The surface that the nanobody covered on its target, a cystatin domain-containing protein from Pomacea canaliculata, ran across a group of β-strands and the loops beside them, and out to a helix. It offered both nonpolar side chains and positively charged ones.

Target sequence: MEQENQMCGGLTKTRDAGEKEQALADKVRPSLEKEEGKTFPKYVATKYRSQVVNGINYFIKIDVAEPQSFIHAKIFRPLPGSNQDVTLEKYEKGHTASDEIQYIP

Starting nanobody sequence: QVQLVETGGGLVQAGGSLRLSCAASGNISSIYGMGWFRQAPGKQRELVAAIYSGGITLYADSVKGRFTISRDNTKGSVYLQMNSLKPEDTAVYYCAASLDEPDLEDDGYWGRGTQVTVSS

Co-folded model of the target and the binder:
Amino acid sequence: MEQENQMCGGLTKTRDAGEKEQALADKVRPSLEKEEGKTFPKYVATKYRSQVVNGINYFIKIDVAEPQSFIHAKIFRPLPGSNQDVTLEKYEKGHTASDEIQYIP
Amino acid sequence: QVQLVETGGGLVQAGGSLRLSCAASGNISSIYGMGWFRQAPGKQRELVAAIYSGGITLYADSVKGRFTISRDNTKGSVYLQMNSLKPEDTAVYYCAASLDEPDLEDDGYWGRGTQVTVSS
């Protein structure tokens, strides 16, 4: 692996989000709302993909009930037992229900 | 459904070595990741090492350079070679496996554990 050398896997297949993914999305909701400057009236994780890194990156599709009503959020979950917190790494707004979750650099 | 059985635990002097084995049975073709967690008395369970589809491995910082994880995908077995053992490595070691995704802790299947005791 090189400089962009990340000891990382590829993205898993898209799966339906469950309680765990909603909990991850909820942990970063304050950061997302701060970045967007608003409170979301709906905030429901619907689909996700994941990627092994030094932890797990979750790419979660979140229904926020607006025109182009979905956000794709890149959320880092650290290794169990580390002292690190779950963080919002990046996100893309303006997605539709049918947009596939893609890697977010 | 996957069942996991750990073997290879025991008592060893500091500086010694042990090799843990974990055998999986059941739906082993769907296993995406396997790994080892440990829990010492009074402490939170922590990830020790994991190995995933595609051969990606992860290690806790406290064990890097001393422990090596490997697996046999055809048998659904995972192994942990533990070298240069320290008293701080004393814990119950649990094998875990996940199906179709990397999250071993929240979505994983767990063995009953094997005790590793490192005497000073």

Residues were numbered sequentially along each chain, not by an antibody scheme. Nothing was tested at the bench, so all structures and binding effects were computed predictions.

In the starting model, the binder's acidic CDR3 loop faced the target's K20, in the helix, and R77, on a strand, while its P102 rested on the strand residues S50, V52 and I56. CDR2 met the target's C8 and V52, and the framework residues F37 and L47 lay against the loop bearing L79 and P80. Each mutant was made from, and compared with, the best design so far, called the parent.

## Mutant 1: D103T and D106N

The CDR3 substitutions D103T and D106N were predicted to diminish binding greatly. In the parent, D103 formed salt bridges with the target's K20 and R77 and a hydrogen bond with its Y58, while D106 lay against K20 and paired with R77. Threonine and asparagine are polar but uncharged, so neither could keep a salt bridge. The mutant could not be placed reliably on the target, and the loss could not be divided between the substitutions.

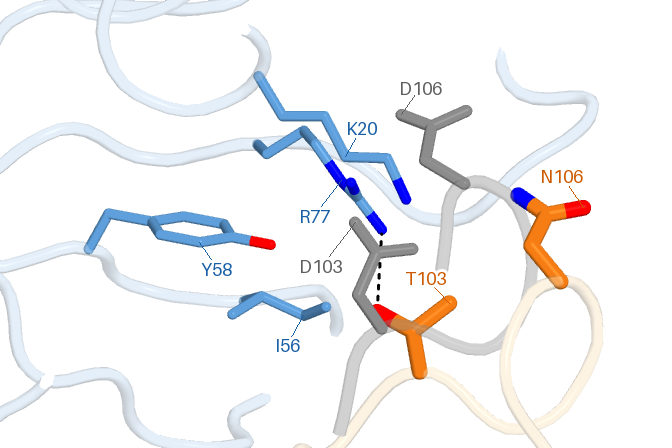
D103T and D106N near the target's K20, Y58 and R77, with old side chains gray, new ones orange and target residues blue. Throughout, dashed lines are the polar contacts of just the one model drawn; a bond that most other predictions lack is treated as absent in the text.

## Mutant 2: D100S and D106V

Predicted binding diminished with D100S and D106V, both in CDR3. The parent's D100 hydrogen-bonded to the target's R15 through its backbone, which serine could in principle also do. Valine at 106 offered R77 no charge partner. With the mutant's position uncertain, the cause remained open.

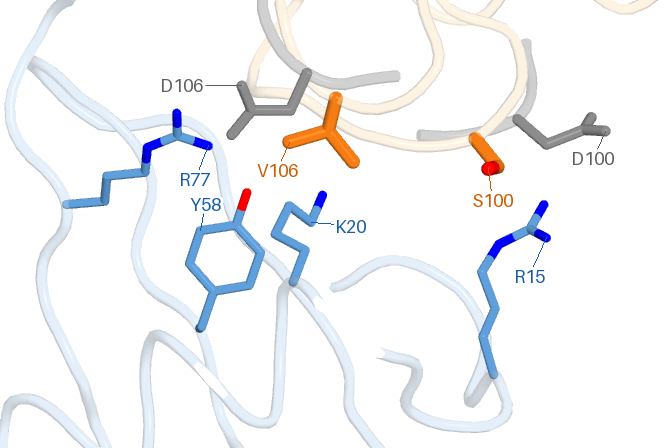
D106V and D100S, laid onto the parent's pose, near the target's R15, K20 and R77.

## Mutant 3: T57L and E101T

Combining T57L in CDR2 with E101T in CDR3 was predicted to boost binding. E101 had formed a salt bridge with the target's K20 and a hydrogen bond with Y48, but it also sat near the like-charged E21. T101 made no lasting contact, nor did either residue at binder position 57. Relief of charge repulsion may have outweighed the lost bonds, although an indirect effect of L57 was also possible. This mutant became the parent.

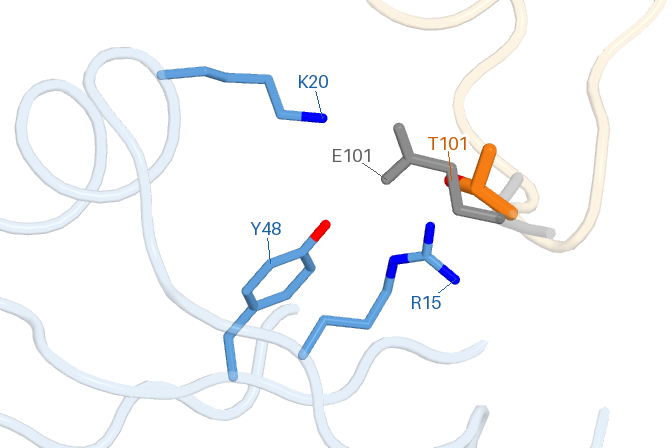
E101T beside the target's R15, K20 and Y48.

## Mutant 4: Y32N and Y59D

Y32N in CDR1 and Y59D in CDR2 together diminished predicted binding. The binder's Y32 had grazed the target's G10, T12 and V52, which the shorter asparagine no longer did, while D59 brushed L79 much as the tyrosine had. Elsewhere, D100 exchanged its backbone bond to R15 for a salt bridge. These small shifts explained little; the aromatic rings may have helped support the binder's own loops.

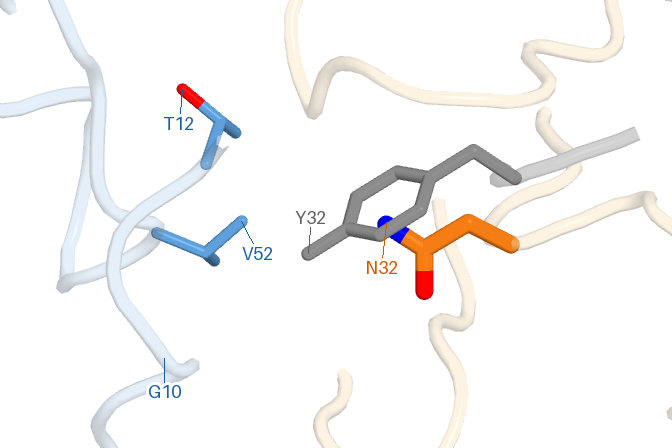
Y32N with the target's G10, T12 and V52.

## Mutant 5: G54V and D100L

With G54V in CDR2 and D100L in CDR3, predicted binding stayed about level. V54 just reached the target's G9. L100 lost the backbone bond to R15 and only skimmed that residue and T12. The binder's I56 gained packing on V52 and its T101 on R15, while D103 packed less on K20. Gains and losses apparently balanced, and the parent was kept.

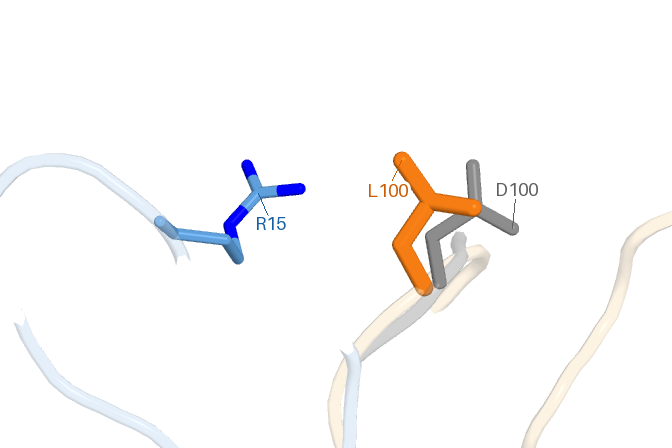
D100L next to the target's R15.

## Mutant 6: Y59A and D106T

The pair Y59A and D106T was predicted to diminish binding. Alanine gave up the tyrosine's light touch on the target's L79. Threonine still lay against K20 but could not pair with R77, and D103 lost its packing on K20. Either the smaller CDR2 residue or the altered CDR3 could have been responsible.

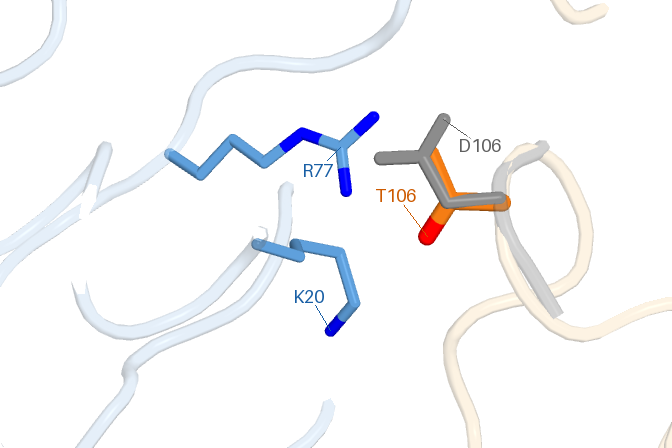
D106T with the target's K20 and R77.

## Mutant 7: Y32F and D103K

Y32F and D103K were expected to diminish binding severely, and no dependable arrangement of the complex emerged. Y32F removed only a hydroxyl from a marginal contact. D103K, however, put a positive charge where aspartate had bridged the target's K20 and R77, bonded to Y58 and packed on I56. Charge reversal was the likelier cause.

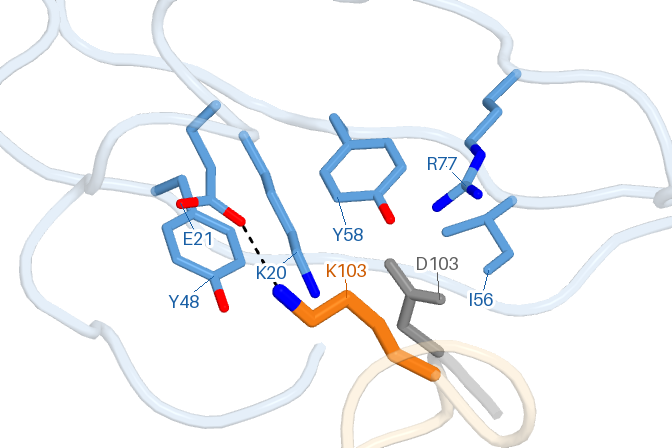
D103K among the target's K20, Y58, R77 and neighboring residues.

## Mutant 8: D100H and P102S

A steep fall in predicted binding followed D100H and P102S, and the binder's placement became uncertain. The parent's P102 had pressed its ring against the target's S50, V52 and I56. Serine offers less nonpolar surface and leaves the backbone more flexible, which probably suited this patch poorly. Histidine may also have disturbed the backbone bond from position 100 to R15.

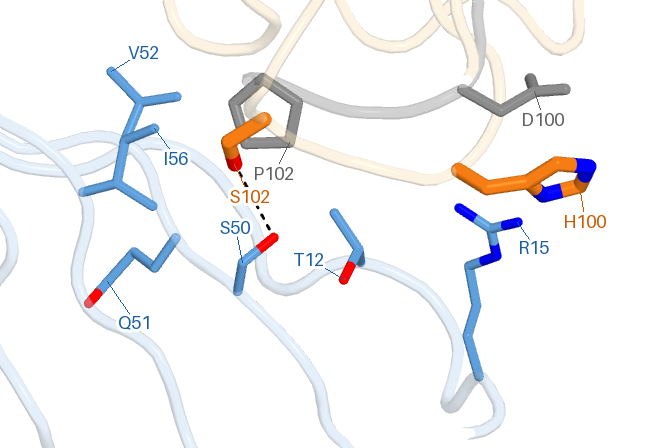
P102S and D100H near the target's R15, S50, V52 and I56.

## Mutant 9: Y32G and E105I

The mutant carrying Y32G and E105I showed greatly diminished predicted binding. E105, in CDR3, had paired with the target's R77 and lain against P80; isoleucine replaced it with a branched, nonpolar side chain. Glycine stripped CDR1 of its lightly contacting ring. Without a trustworthy model of the complex, the two effects could not be separated.

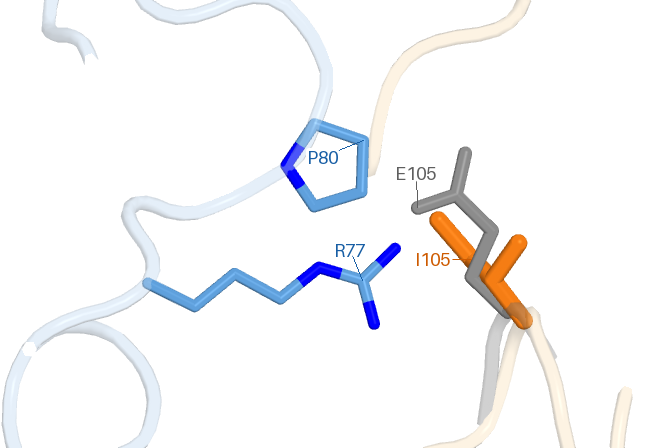
E105I beside the target's R77 and P80.

## Mutant 10: L57T and D100M

Reverting with L57T while adding D100M was predicted to diminish binding. Position 57 again made no stable contact, and M100 merely brushed the target's R15, without the backbone bond. Leucine at 100 had lost that bond at no net cost in mutant 5, so the reversion may have contributed through an effect within the binder.

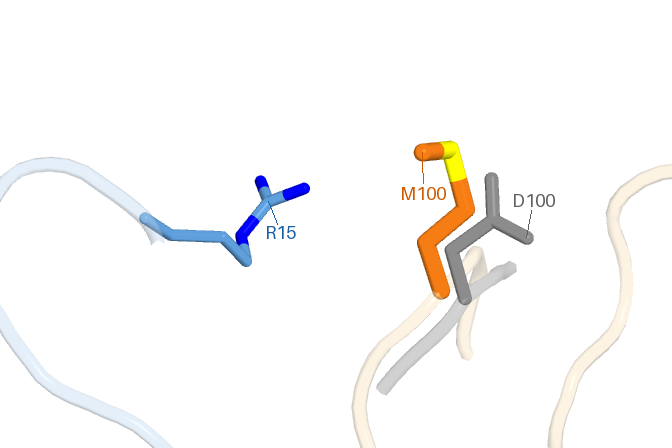
D100M next to the target's R15.

## Mutant 11: Y59M and E105I

For Y59M with E105I, the prediction was sharply diminished binding. M59 lost the faint contact with the target's L79. I105 still packed on P80 but made no salt bridge with R77, while P102 lost its packing on the target's I56 and D103 on K20. Both mutants containing I105 had fared very poorly, suggesting that its branched bulk unsettled the neighboring CDR3 residues.

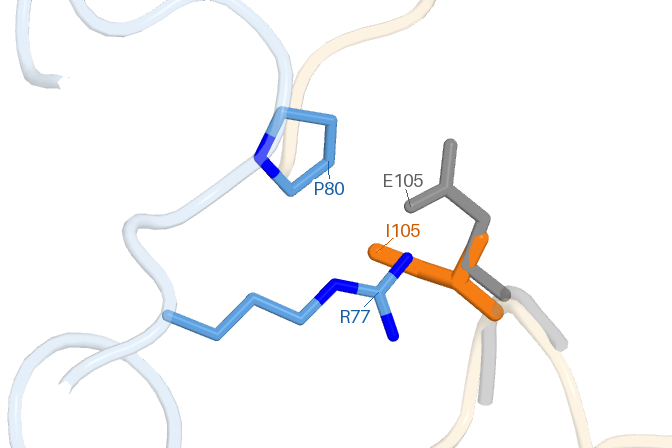
E105I with the target's R77 and P80.

## Mutant 12: D103R and D106W

D103R and D106W were predicted to diminish binding drastically, leaving no credible placement for the binder. Both aspartates had paired with the target's R77, and D103 also with K20. Arginine presumably repelled these positive residues, and the large tryptophan may have crowded the site.

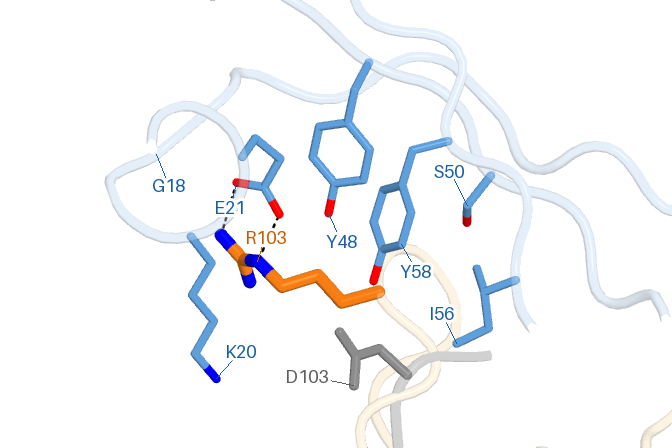
D103R among the target's K20, Y48, Y58 and nearby residues.

## Mutant 13: P102T and D103G

Introducing P102T and D103G greatly diminished predicted binding. The pair removed both the ring that sat on the target's strands and the carboxylate that bridged K20 and R77, and the complex could not be modelled with confidence. Glycine carries no charge, so repulsion was evidently not required for such a loss.

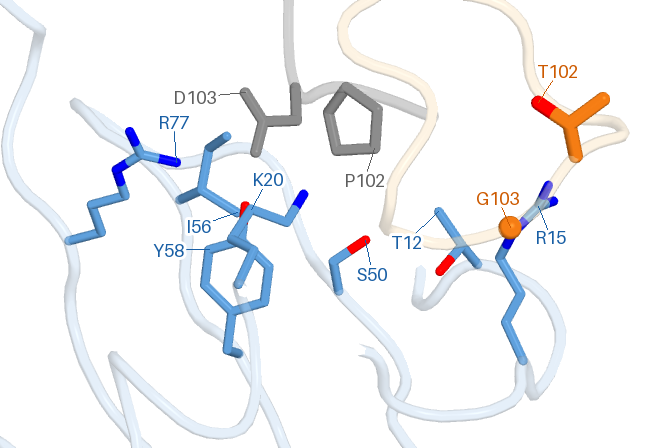
P102T and D103G, laid onto the parent's pose, near the target's K20, S50, I56 and R77.

## Mutant 14: I56L and L58Q

In CDR2, I56L and L58Q were predicted to boost binding. The binder's I56 had only skimmed the target's M7, C8, G9 and V52, whereas leucine, which branches farther from the backbone, packed on C8 and V52. L58 had lain on V52; glutamine instead hydrogen-bonded to the backbone of V53 and G55 and packed on L79. Its amide plausibly suited the exposed peptide groups of that loop. D103 lost its packing on the target's I56, but both substitutions were carried forward in the new parent.

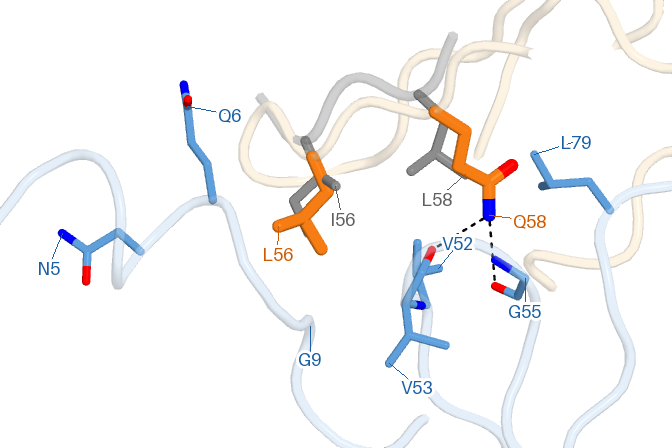
L58Q and I56L near the target's V52, V53, G55 and L79.

## Mutant 15: L56I and P102G

Predicted binding was diminished by L56I and P102G. The restored isoleucine packed on the target's M7 and C8 but not V52. P102 had covered T12, S50, V52 and I56, whereas glycine only grazed the last two. E105 lost its salt bridge with R77, and although D100 gained one with R15 and D103 regained packing on the target's I56, thinner coverage around V52 probably mattered more.

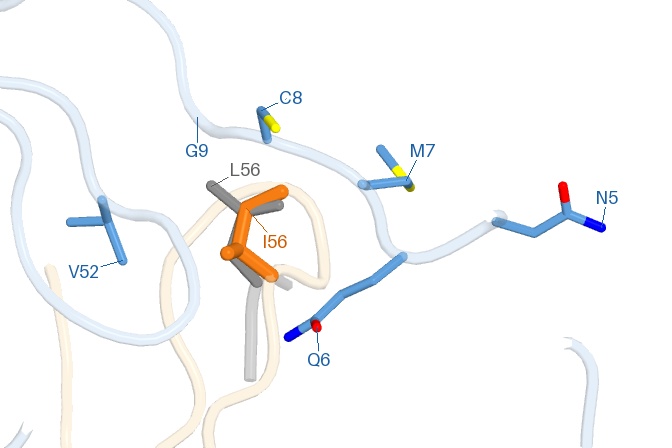
L56I beside the target's M7, C8, G9 and V52.

## Mutant 16: E105G and D106S

E105G and D106S left predicted binding essentially unchanged. Both salt bridges from these positions to the target's R77 disappeared: G105 made no regular contact, and S106 only brushed K20. D100 gained a salt bridge with R15, while P102 lost contact with T12 and D103 its bond to Y58. The two acids thus appeared dispensable when small residues replaced them. The parent was retained.

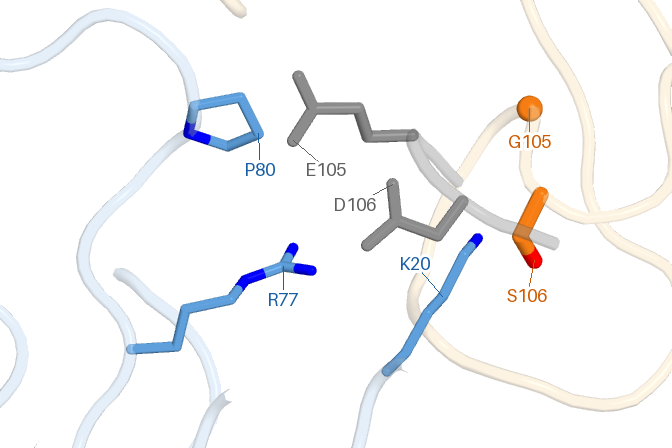
D106S and E105G with the target's K20, R77 and P80.

## Mutant 17: E105G and D106G

E105G paired with D106G was predicted to boost binding. The same salt bridges were lost, as were the contacts of P102 with T12 and D103 with Y58. However, G106 hydrogen-bonded to the target's K20 through its backbone, and T101 packed on R15. Only position 106 differed from mutant 16, so the advantage over that mutant belonged to glycine, whose flexibility probably let the backbone turn toward K20. Both substitutions were kept.

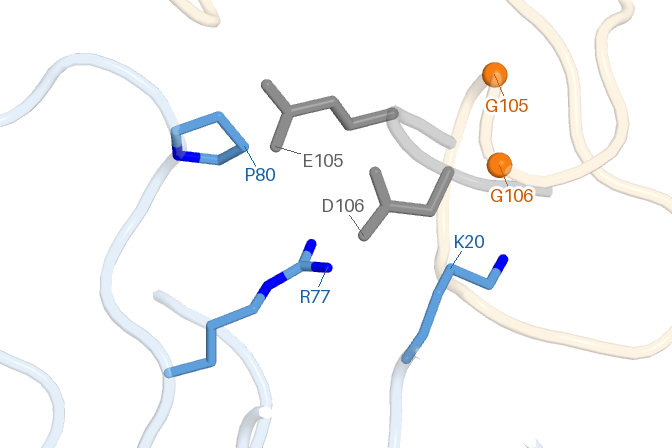
D106G and E105G with the target's K20, R77 and P80.

## The resulting design

Mutant 17 was the best design overall, carrying I56L, T57L, L58Q, E101T, E105G and D106G. It was predicted to bind far better than the starting nanobody, although its interface was modelled with only moderate confidence.

Final sequence: QVQLVETGGGLVQAGGSLRLSCAASGNISSIYGMGWFRQAPGKQRELVAAIYSGGLLQYADSVKGRFTISRDNTKGSVYLQMNSLKPEDTAVYYCAASLDTPDLGGDGYWGRGTQVTVSS

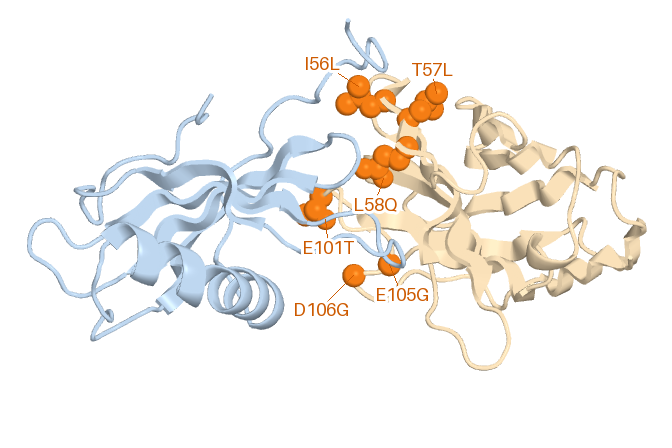
The whole final complex, with the target pale blue, the binder pale orange and side chains that differ from the start as orange spheres.

## What the target asked of a binder

The predictions favored a compact CDR3 core, with proline at 102 on the target's S50, V52 and I56, and aspartate at 103 bridging K20 and R77. Every mutant that replaced either fared worse, though always alongside a second substitution. Around this core, less charge was favored: threonine at 101 against R15, and glycines at 105 and 106, the latter bonding to K20 through its backbone.

In CDR2, the predictions favored leucine at 56 on the target's M7, C8 and V52, together with glutamine at 58 bonding to the backbone of V53 and G55. The binder's Y52 on V52, the backbone bond from D100 to R15, and the framework contacts of F37, E46 and L47 with the target's L79 to G81 loop completed the interface, with Y52 and those framework residues never varied.

The predictions argued against a positive or neutral residue at 103 and against branched or bulky side chains at 105 and 106. More tentatively, they discouraged replacing the binder's Y32, L57 or Y59, even though these had little or no contact with the target.